# A minibinder interface on a UspA-family universal stress protein

A loop phenylalanine, contacted by two helices of the starting minibinder at once, is the most distinctive residue of this site. It belongs to a nucleotide-binding universal stress protein of the UspA family from Alphaproteobacteria, possibly represented here by a single domain. The structures and binding effects described below may be plausible, but all are computed and none is measured.

Target sequence: MSSLFKHILACIDLGDVPTSAQVIAAAMETVGADDTLHVFTAVPDFGRSIVGSFFPGDYEKTAIQKARDALHGFIDTHVPKGTRVQAVIGHGNIYEEILVAADKVKADLIVIGSHRPELKDYLLGPNAARVVRHAQVSVLVVRER

Starting binder, 79 residues: SNPDKKPFFDMIIDMLSEMYKKMTDPEQKKRLKKILDELERRFKEDPGSIDLRELIDIMEDAKTVEELLKKLEEFLAAQ

Backbone model:
Amino acid sequence: MSSLFKHILACIDLGDVPTSAQVIAAAMETVGADDTLHVFTAVPDFGRSIVGSFFPGDYEKTAIQKARDALHGFIDTHVPKGTRVQAVIGHGNIYEEILVAADKVKADLIVIGSHRPELKDYLLGPNAARVVRHAQVSVLVVRER
Amino acid sequence: SNPDKKPFFDMIIDMLSEMYKKMTDPEQKKRLKKILDELERRFKEDPGSIDLRELIDIMEDAKTVEELLKKLEEFLAAQ
Repeated sequence: MSSLFKHILACIDLGDVPTSAQVIAAAMETVGADDTLHVFTAVPDFGRSIVGSFFPGDYEKTAIQKARDALHGFIDTHVPKGTRVQAVIGHGNIYEEILVAADKVKADLIVIGSHRPELKDYLLGPNAARVVRHAQVSVLVVRER
Repeated sequence: SNPDKKPFFDMIIDMLSEMYKKMTDPEQKKRLKKILDELERRFKEDPGSIDLRELIDIMEDAKTVEELLKKLEEFLAAQ
């Protein structure tokens, strides 16, 4: 059976492994034998915030290395062996970097978590809402159960 | 699971602590110190009580120390 999507971008938050595992599980329902799963996470870029003015450069290398190591460990644990899988790391605002990564890997599906909202009236966190609004491809939003 | 959250939490605390050391405004330093103490207290009691993604988003977006402190104080009041 032909799969509906060929390049699936699964966007995870290494600070929220349970939600990220649910995102992977949902994404794997869309991944056929010849499809590619791209597992994406973003490293925050504090260079445009006041926080970054206190840390010119040396923090970034440490954060990127930690994210790379954690992403490889996450893939090893949660992505079934035999899957065509690619690790993708963005550096910057997560919403912007999801869209950049999707374009770079030619994704035809973005899979994201809803991000648990702080306010009782929110249905989606701000990053998920921005991705849904601006994406040029299908978006599957995985809600926490 | 709190084991997966501790390295990112420690990173956040380290960054805010270094800001505290480098800041010069006494009132802003007092506010940041209270924020740091409260974050550490809450994480120690229940690591799941802190939404690390939202905390990171605040730190990524704030353009001034005052905006950062206000947003972090609001974050703690809402948690």

That phenylalanine is target F46, which meets binder M15 from helix 1 and binder M59 and E60 from helix 3. In each round, a script makes substitutions in the current lead, initially the starting binder, and the variant is compared with that lead.

## Helix 1 and the hydrophobic surface

Round 1 tests F8Y + M11F, which is predicted to be harmless but no improvement, so the current lead stands. Binder Y8 keeps the phenylalanine's contact with target L14 and adds G15. Binder F11 packs against target F46 and A63, whereas the methionine only grazed target Y59. These additional contacts bring no net benefit.

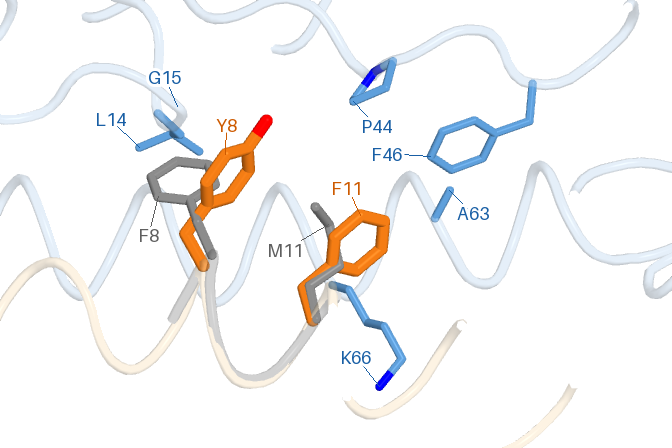
F8Y + M11F near target L14, G15, F46 and A63, with old side chains in gray, new ones in orange and target residues in blue. Only one of the repeated predictions is pictured each time, with dashes for its possible hydrogen bonds; the discussion ignores those that don't recur across predictions.

In round 2, D14E + M15P + D51S is also predicted to be harmless, and is not retained. Binder position 14 stays marginal to target F55, while P15 keeps target F55 and Y59 but loses F46. Binder S51 removes a negative charge near target E118, which might offset the lost packing and the usual cost of proline in a helix.

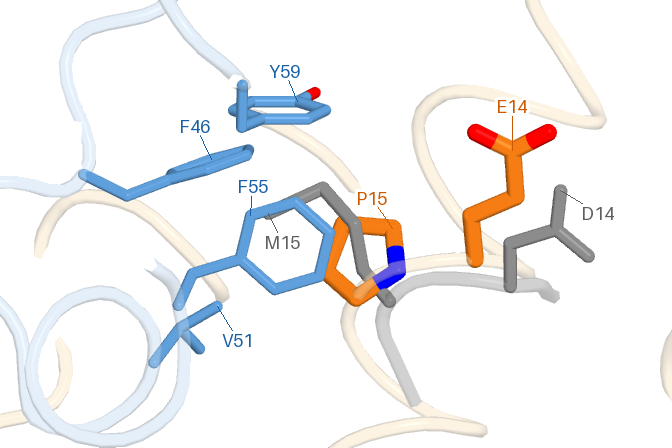
M15P and D14E with target F46, V51, F55 and Y59.

F8Y + D61T, in round 3, is predicted to improve binding and becomes the current lead. Binder Y8 now extends beyond target L14 to G15, P44 and A70, nonpolar surfaces suited to an aromatic ring. Binder position 61, in helix 3, only brushes target S49 before and after. The tyrosine is the more visible change, but it brought no gain alongside M11F, so it cannot take sole credit.

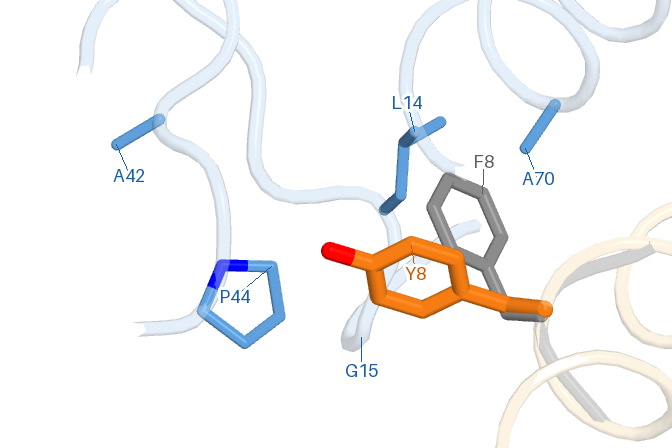
F8Y among target L14, G15, P44 and A70.

Round 4 brings Y8L + A62F, predicted to impair binding severely. Binder L8 holds none of the tyrosine's contacts and the pose shifts, separating binder D4, P7 and M11 from target H78, A70 and K66, respectively. Binder F62, in a loop, keeps the alanine's backbone hydrogen bond with target I50. Leucine may fill the tyrosine's site poorly, although the bulk of F62 could also contribute.

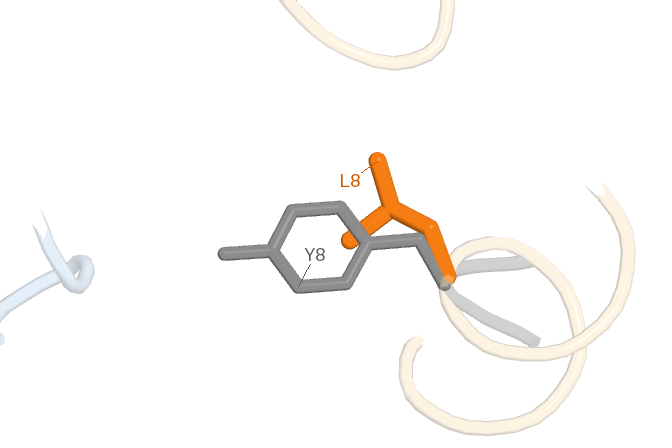
Y8L, with no target residue near enough to be drawn.

## The N-terminal end of helix 1

The round 5 pair, K5Q + F75L, is predicted to be helpful and is carried forward. Binder Q5 lightly touches target V17, where the lysine had no stable partner, and position 75 in helix 4 remains off the interface. A salt bridge between binder D14 and target K66 disappears. The contacts do not explain the gain.

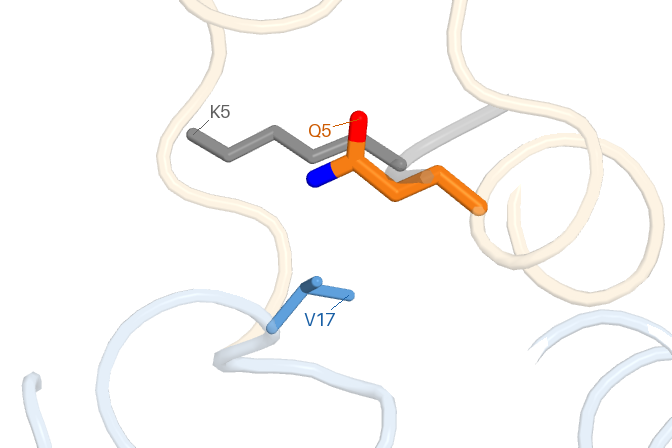
K5Q beside target V17.

For D4F + Y8F in round 6, the prediction is a large impairment of binding. Binder F4 adds target L14 and V17 to the aspartate's contact with F74. However, binder Y8, which in the current lead spans target L14, P44, K66, A67 and A70, retains only L14 as phenylalanine. The missing hydroxyl may matter, or the new ring at position 4 may unseat its neighbor.

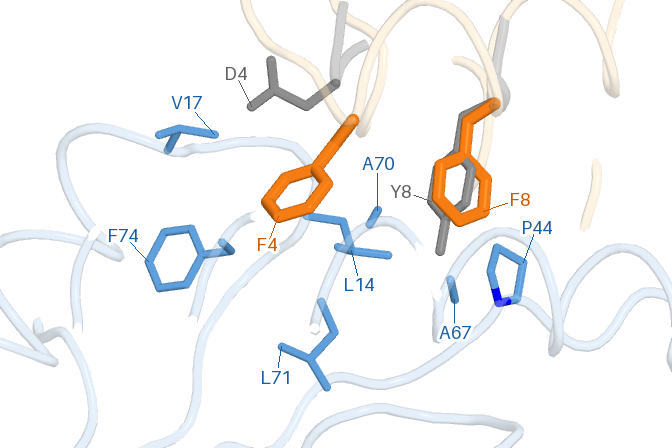
D4F + Y8F with target L14, V17, P44, A70 and F74.

## Helix 3 and the adjoining face of helix 1

Round 7 combines D51L + D57N + E60K and is predicted to be very harmful. Binder N57 loses the aspartate's salt bridge with target R116. Binder K60 still lies against target P44 and F46 but lacks the glutamate's hydrogen bond to the D45 backbone, and binder M11 leaves target P44 and F46. Position 51 has no stable contact either way, so the two lost carboxylates in helix 3 are the likelier cause.

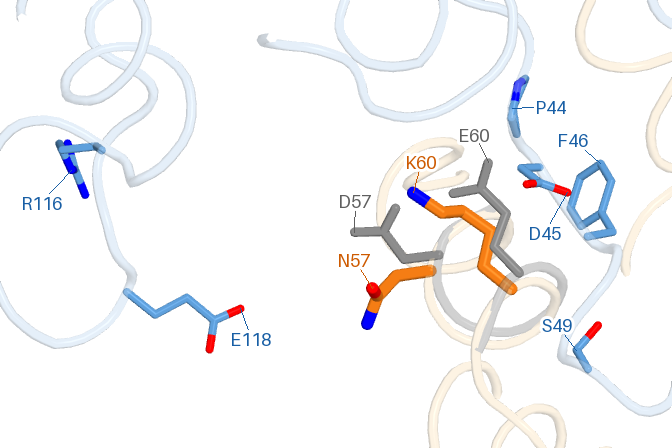
E60K and D57N with target P44, D45, F46 and R116.

R53Q + K63D follows in round 8 and is predicted to impair binding sharply. Binder R53 had a salt bridge with target D13 and a backbone hydrogen bond with G15, whereas glutamine merely skims target I94 and N127. Binder D63 loses the lysine's hydrogen bond to the target R48 backbone. The arginine's pairing plausibly outweighs the cost of sitting near the like charge of target R116.

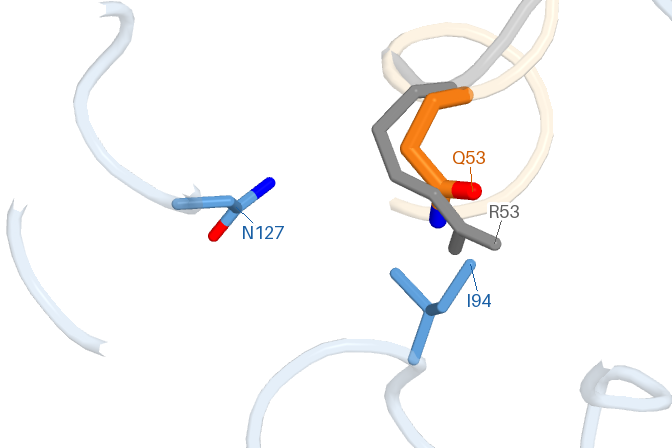
R53Q near target I94 and N127.

Back on helix 1, round 9 makes P7I + Y8F, which is predicted to be strongly harmful. Binder I7 loses the proline's packing against target A70, and binder F8 keeps only glancing contact with target D13 and P44. Proline is well suited to the first turn of a helix and may help position the adjacent ring, but the two effects cannot be separated.

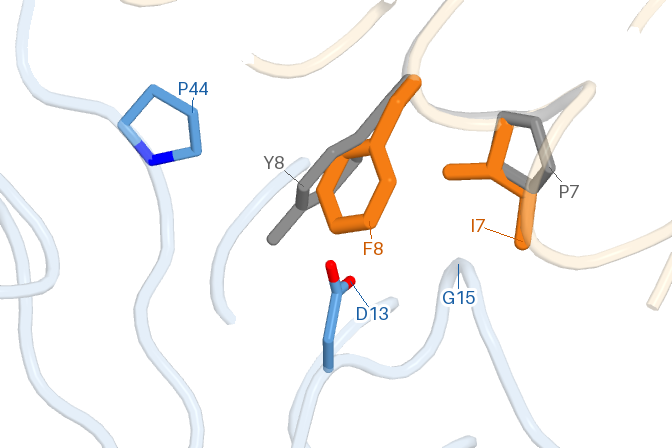
P7I + Y8F with target D13, G15 and P44.

With R53V + M59L + E60Y, round 10 is predicted to impair binding greatly. No reliable binding arrangement emerges, so the new contacts cannot be interpreted. The substitutions remove the arginine paired with target D13, the methionine lying on target F46 and V51, and the glutamate bonded to the target D45 backbone. Any of these losses could contribute.

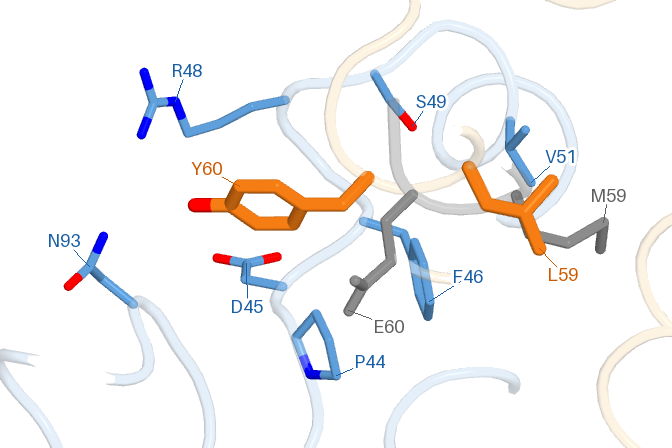
E60Y and M59L with target D45, F46, S49 and V51.

Round 11, D51G + R53L + D57N, is likewise predicted to be very harmful. Binder G51 makes no lasting contact, L53 only grazes target D13 and N127, and N57 loses target R116. With both salt bridges gone, binder Y8 also leaves target P44 and binder M11 leaves F46, as in round 8. This suggests that the charged residues of helix 3 help seat helix 1.

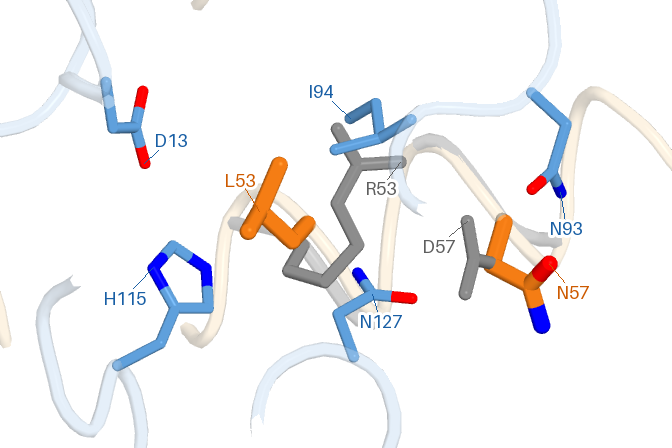
R53L and D57N with target D13, I94 and N127.

## The rim of the interface

In round 12, D4K + P7W is predicted to impair binding, though less drastically. Binder K4 exchanges target F74 for V17, and W7 exchanges target A70 for L14, K66 and A67. Binder Y8 gains target G15 but loses P44 and A67, while binder M11 loses target F46. The tryptophan may be competing for the surface the tyrosine occupies.

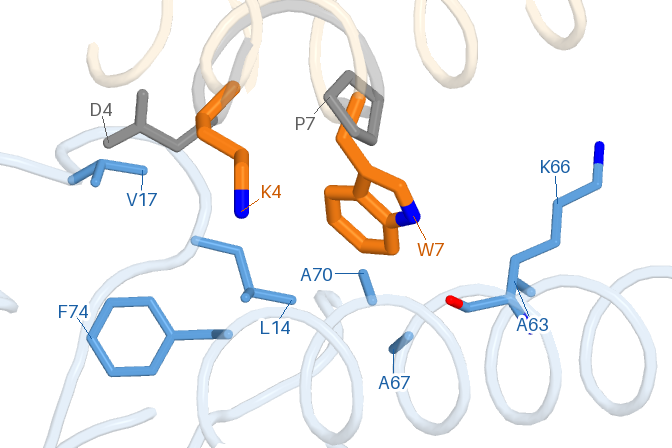
D4K + P7W with target L14, V17, K66, A67 and F74.

D4A + D10E + D51N, tested in round 13, is predicted to improve binding and becomes the current lead. Binder A4 keeps the contact with target F74 without placing a charge against the ring. Binder E10 forms a salt bridge with target K66, which the shorter aspartate scarcely reached, and N51 remains without a partner. Binder Q5 now hydrogen bonds to the backbone of target L14 and G15 and packs against V17, although binder E60 loses target P44. A better-seated helix 1 is a reasonable inference, with the credit undivided among the three substitutions.

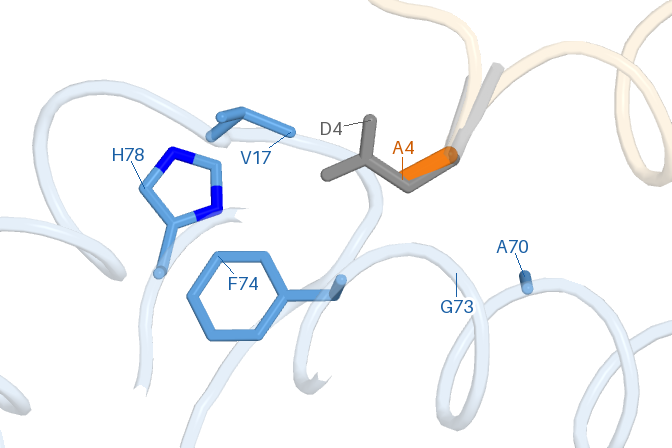
D4A with target V17, A70, G73 and F74.

Round 14 introduces K22S + L52Y and is predicted to be highly harmful. Binder S22, at the far end of helix 1, still touches target F54 but loses the lysine's hydrogen bond to its backbone, presumably for lack of reach. Binder Y52 only brushes target G15, where leucine packed, and binder P7 loses target K66 and D69. A new salt bridge from binder D14 to target K66 does not compensate.

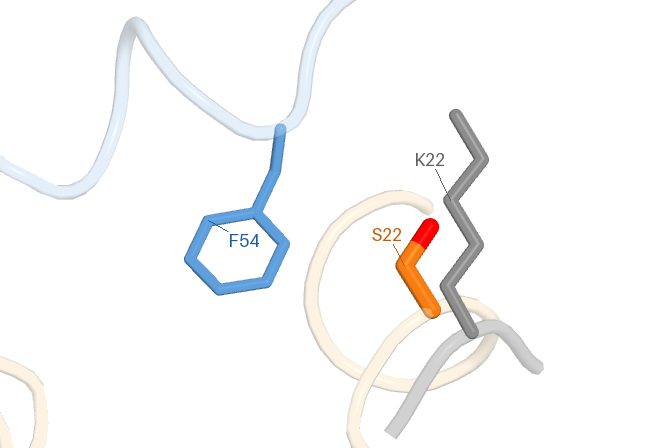
K22S beside target F54.

A large impairment of binding is predicted for P7A + Y8F + P26E in round 15. Binder A7 loses target K66, D69 and A70, F8 retains only target P44, and binder Q5 loses its hydrogen bonds and packing. Position 26, in helix 2, is off the interface throughout. Every Y8F variant fares badly, which points to the tyrosine, although Y8F is never tested alone and no hydrogen bond explains the preference.

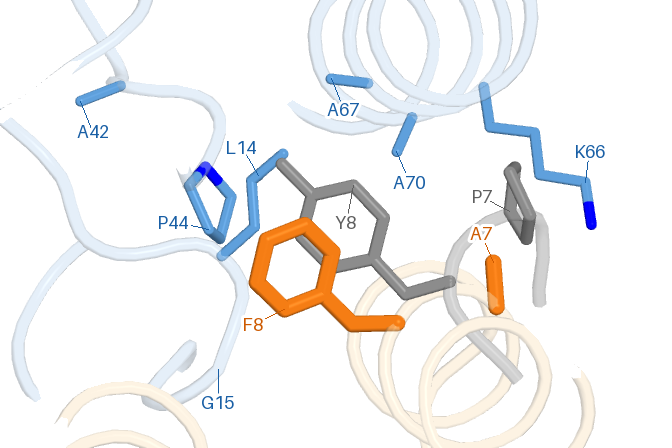
Y8F and P7A with target L14, P44, K66 and A70.

Round 16 tries N2M + E60D + K63R, predicted to be severely harmful despite two conservative changes. Binder D60 keeps target F46 but loses the hydrogen bond to the D45 backbone, and its charge now sits near that acidic residue. Binder M2 loses a faint contact with target V17, R63 grazes target I50 as the lysine did, and binder Q5 loses its hydrogen bonds. Together with E60K, this suggests that position 60 needs both glutamate's carboxylate and its length.

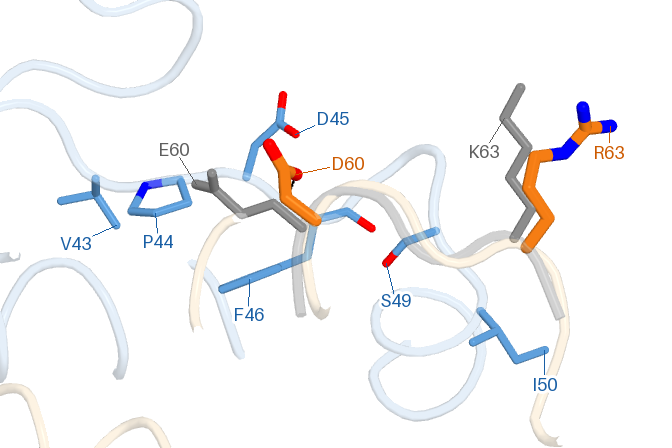
E60D and K63R with target D45, F46, S49 and I50.

In round 17, N2D + E18I + Y20H is predicted to be harmless, without displacing the current lead. Binder D2 packs against target V17, which the asparagine only brushed, and hydrogen bonds to H78. Binder I18 lies on target F55 as the glutamate did, and position 20 stays off the interface. Binder D14 gains a hydrogen bond to target Y59, while binder Q5 loses its bond to target G15.

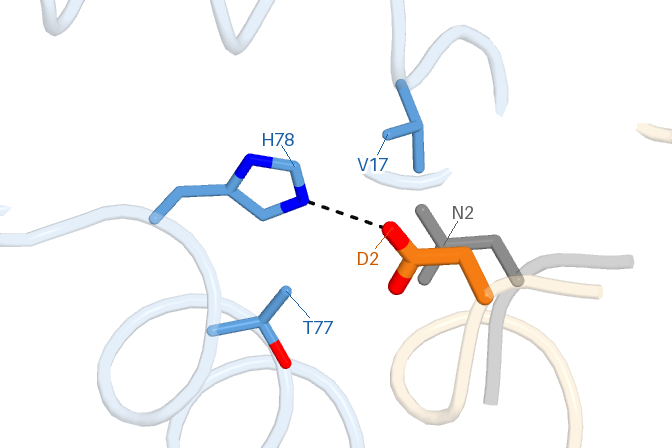
N2D with target V17, T77 and H78.

## The complete interface

The best design is the round 13 variant, carrying D4A + K5Q + F8Y + D10E + D51N + D61T + F75L. It is predicted to bind far better than the starting design, and its interface is modelled with confidence.

Final binder: SNPAQKPYFEMIIDMLSEMYKKMTDPEQKKRLKKILDELERRFKEDPGSINLRELIDIMETAKTVEELLKKLEELLAAQ

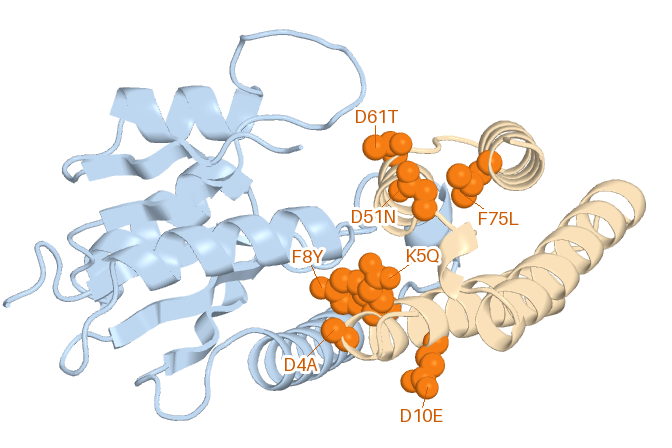
The final complex, with the target in pale blue, the binder in pale orange and side chains that differ from the start as orange spheres.

Along binder helix 1, the predictions favor tyrosine at position 8 against target L14, P44, K66, A67 and A70, preceded by proline at 7. They also favor a small residue at 4 beside target F74, glutamine at 5 for the L14 and G15 backbone, glutamate at 10 for K66, and lysine at 22 for the F54 backbone. Binder methionines 11, 15, 19 and 59 cover the hydrophobic surface formed by target F46, V51, F54, F55 and Y59, although positions 11 and 15 show some tolerance.

On binder helix 3, the favored residues are leucine at 52 against target G15, arginine at 53 for D13, aspartate at 57 for R116, and glutamate at 60 for the D45 backbone. Because substitutions always come in groups, these preferences are inferences. The predictions argue against neutralizing or reversing those charges, shortening binder K22 or E60, replacing P7 or Y8, and adding bulk at the start of helix 1, where new contacts can come at the tyrosine's expense.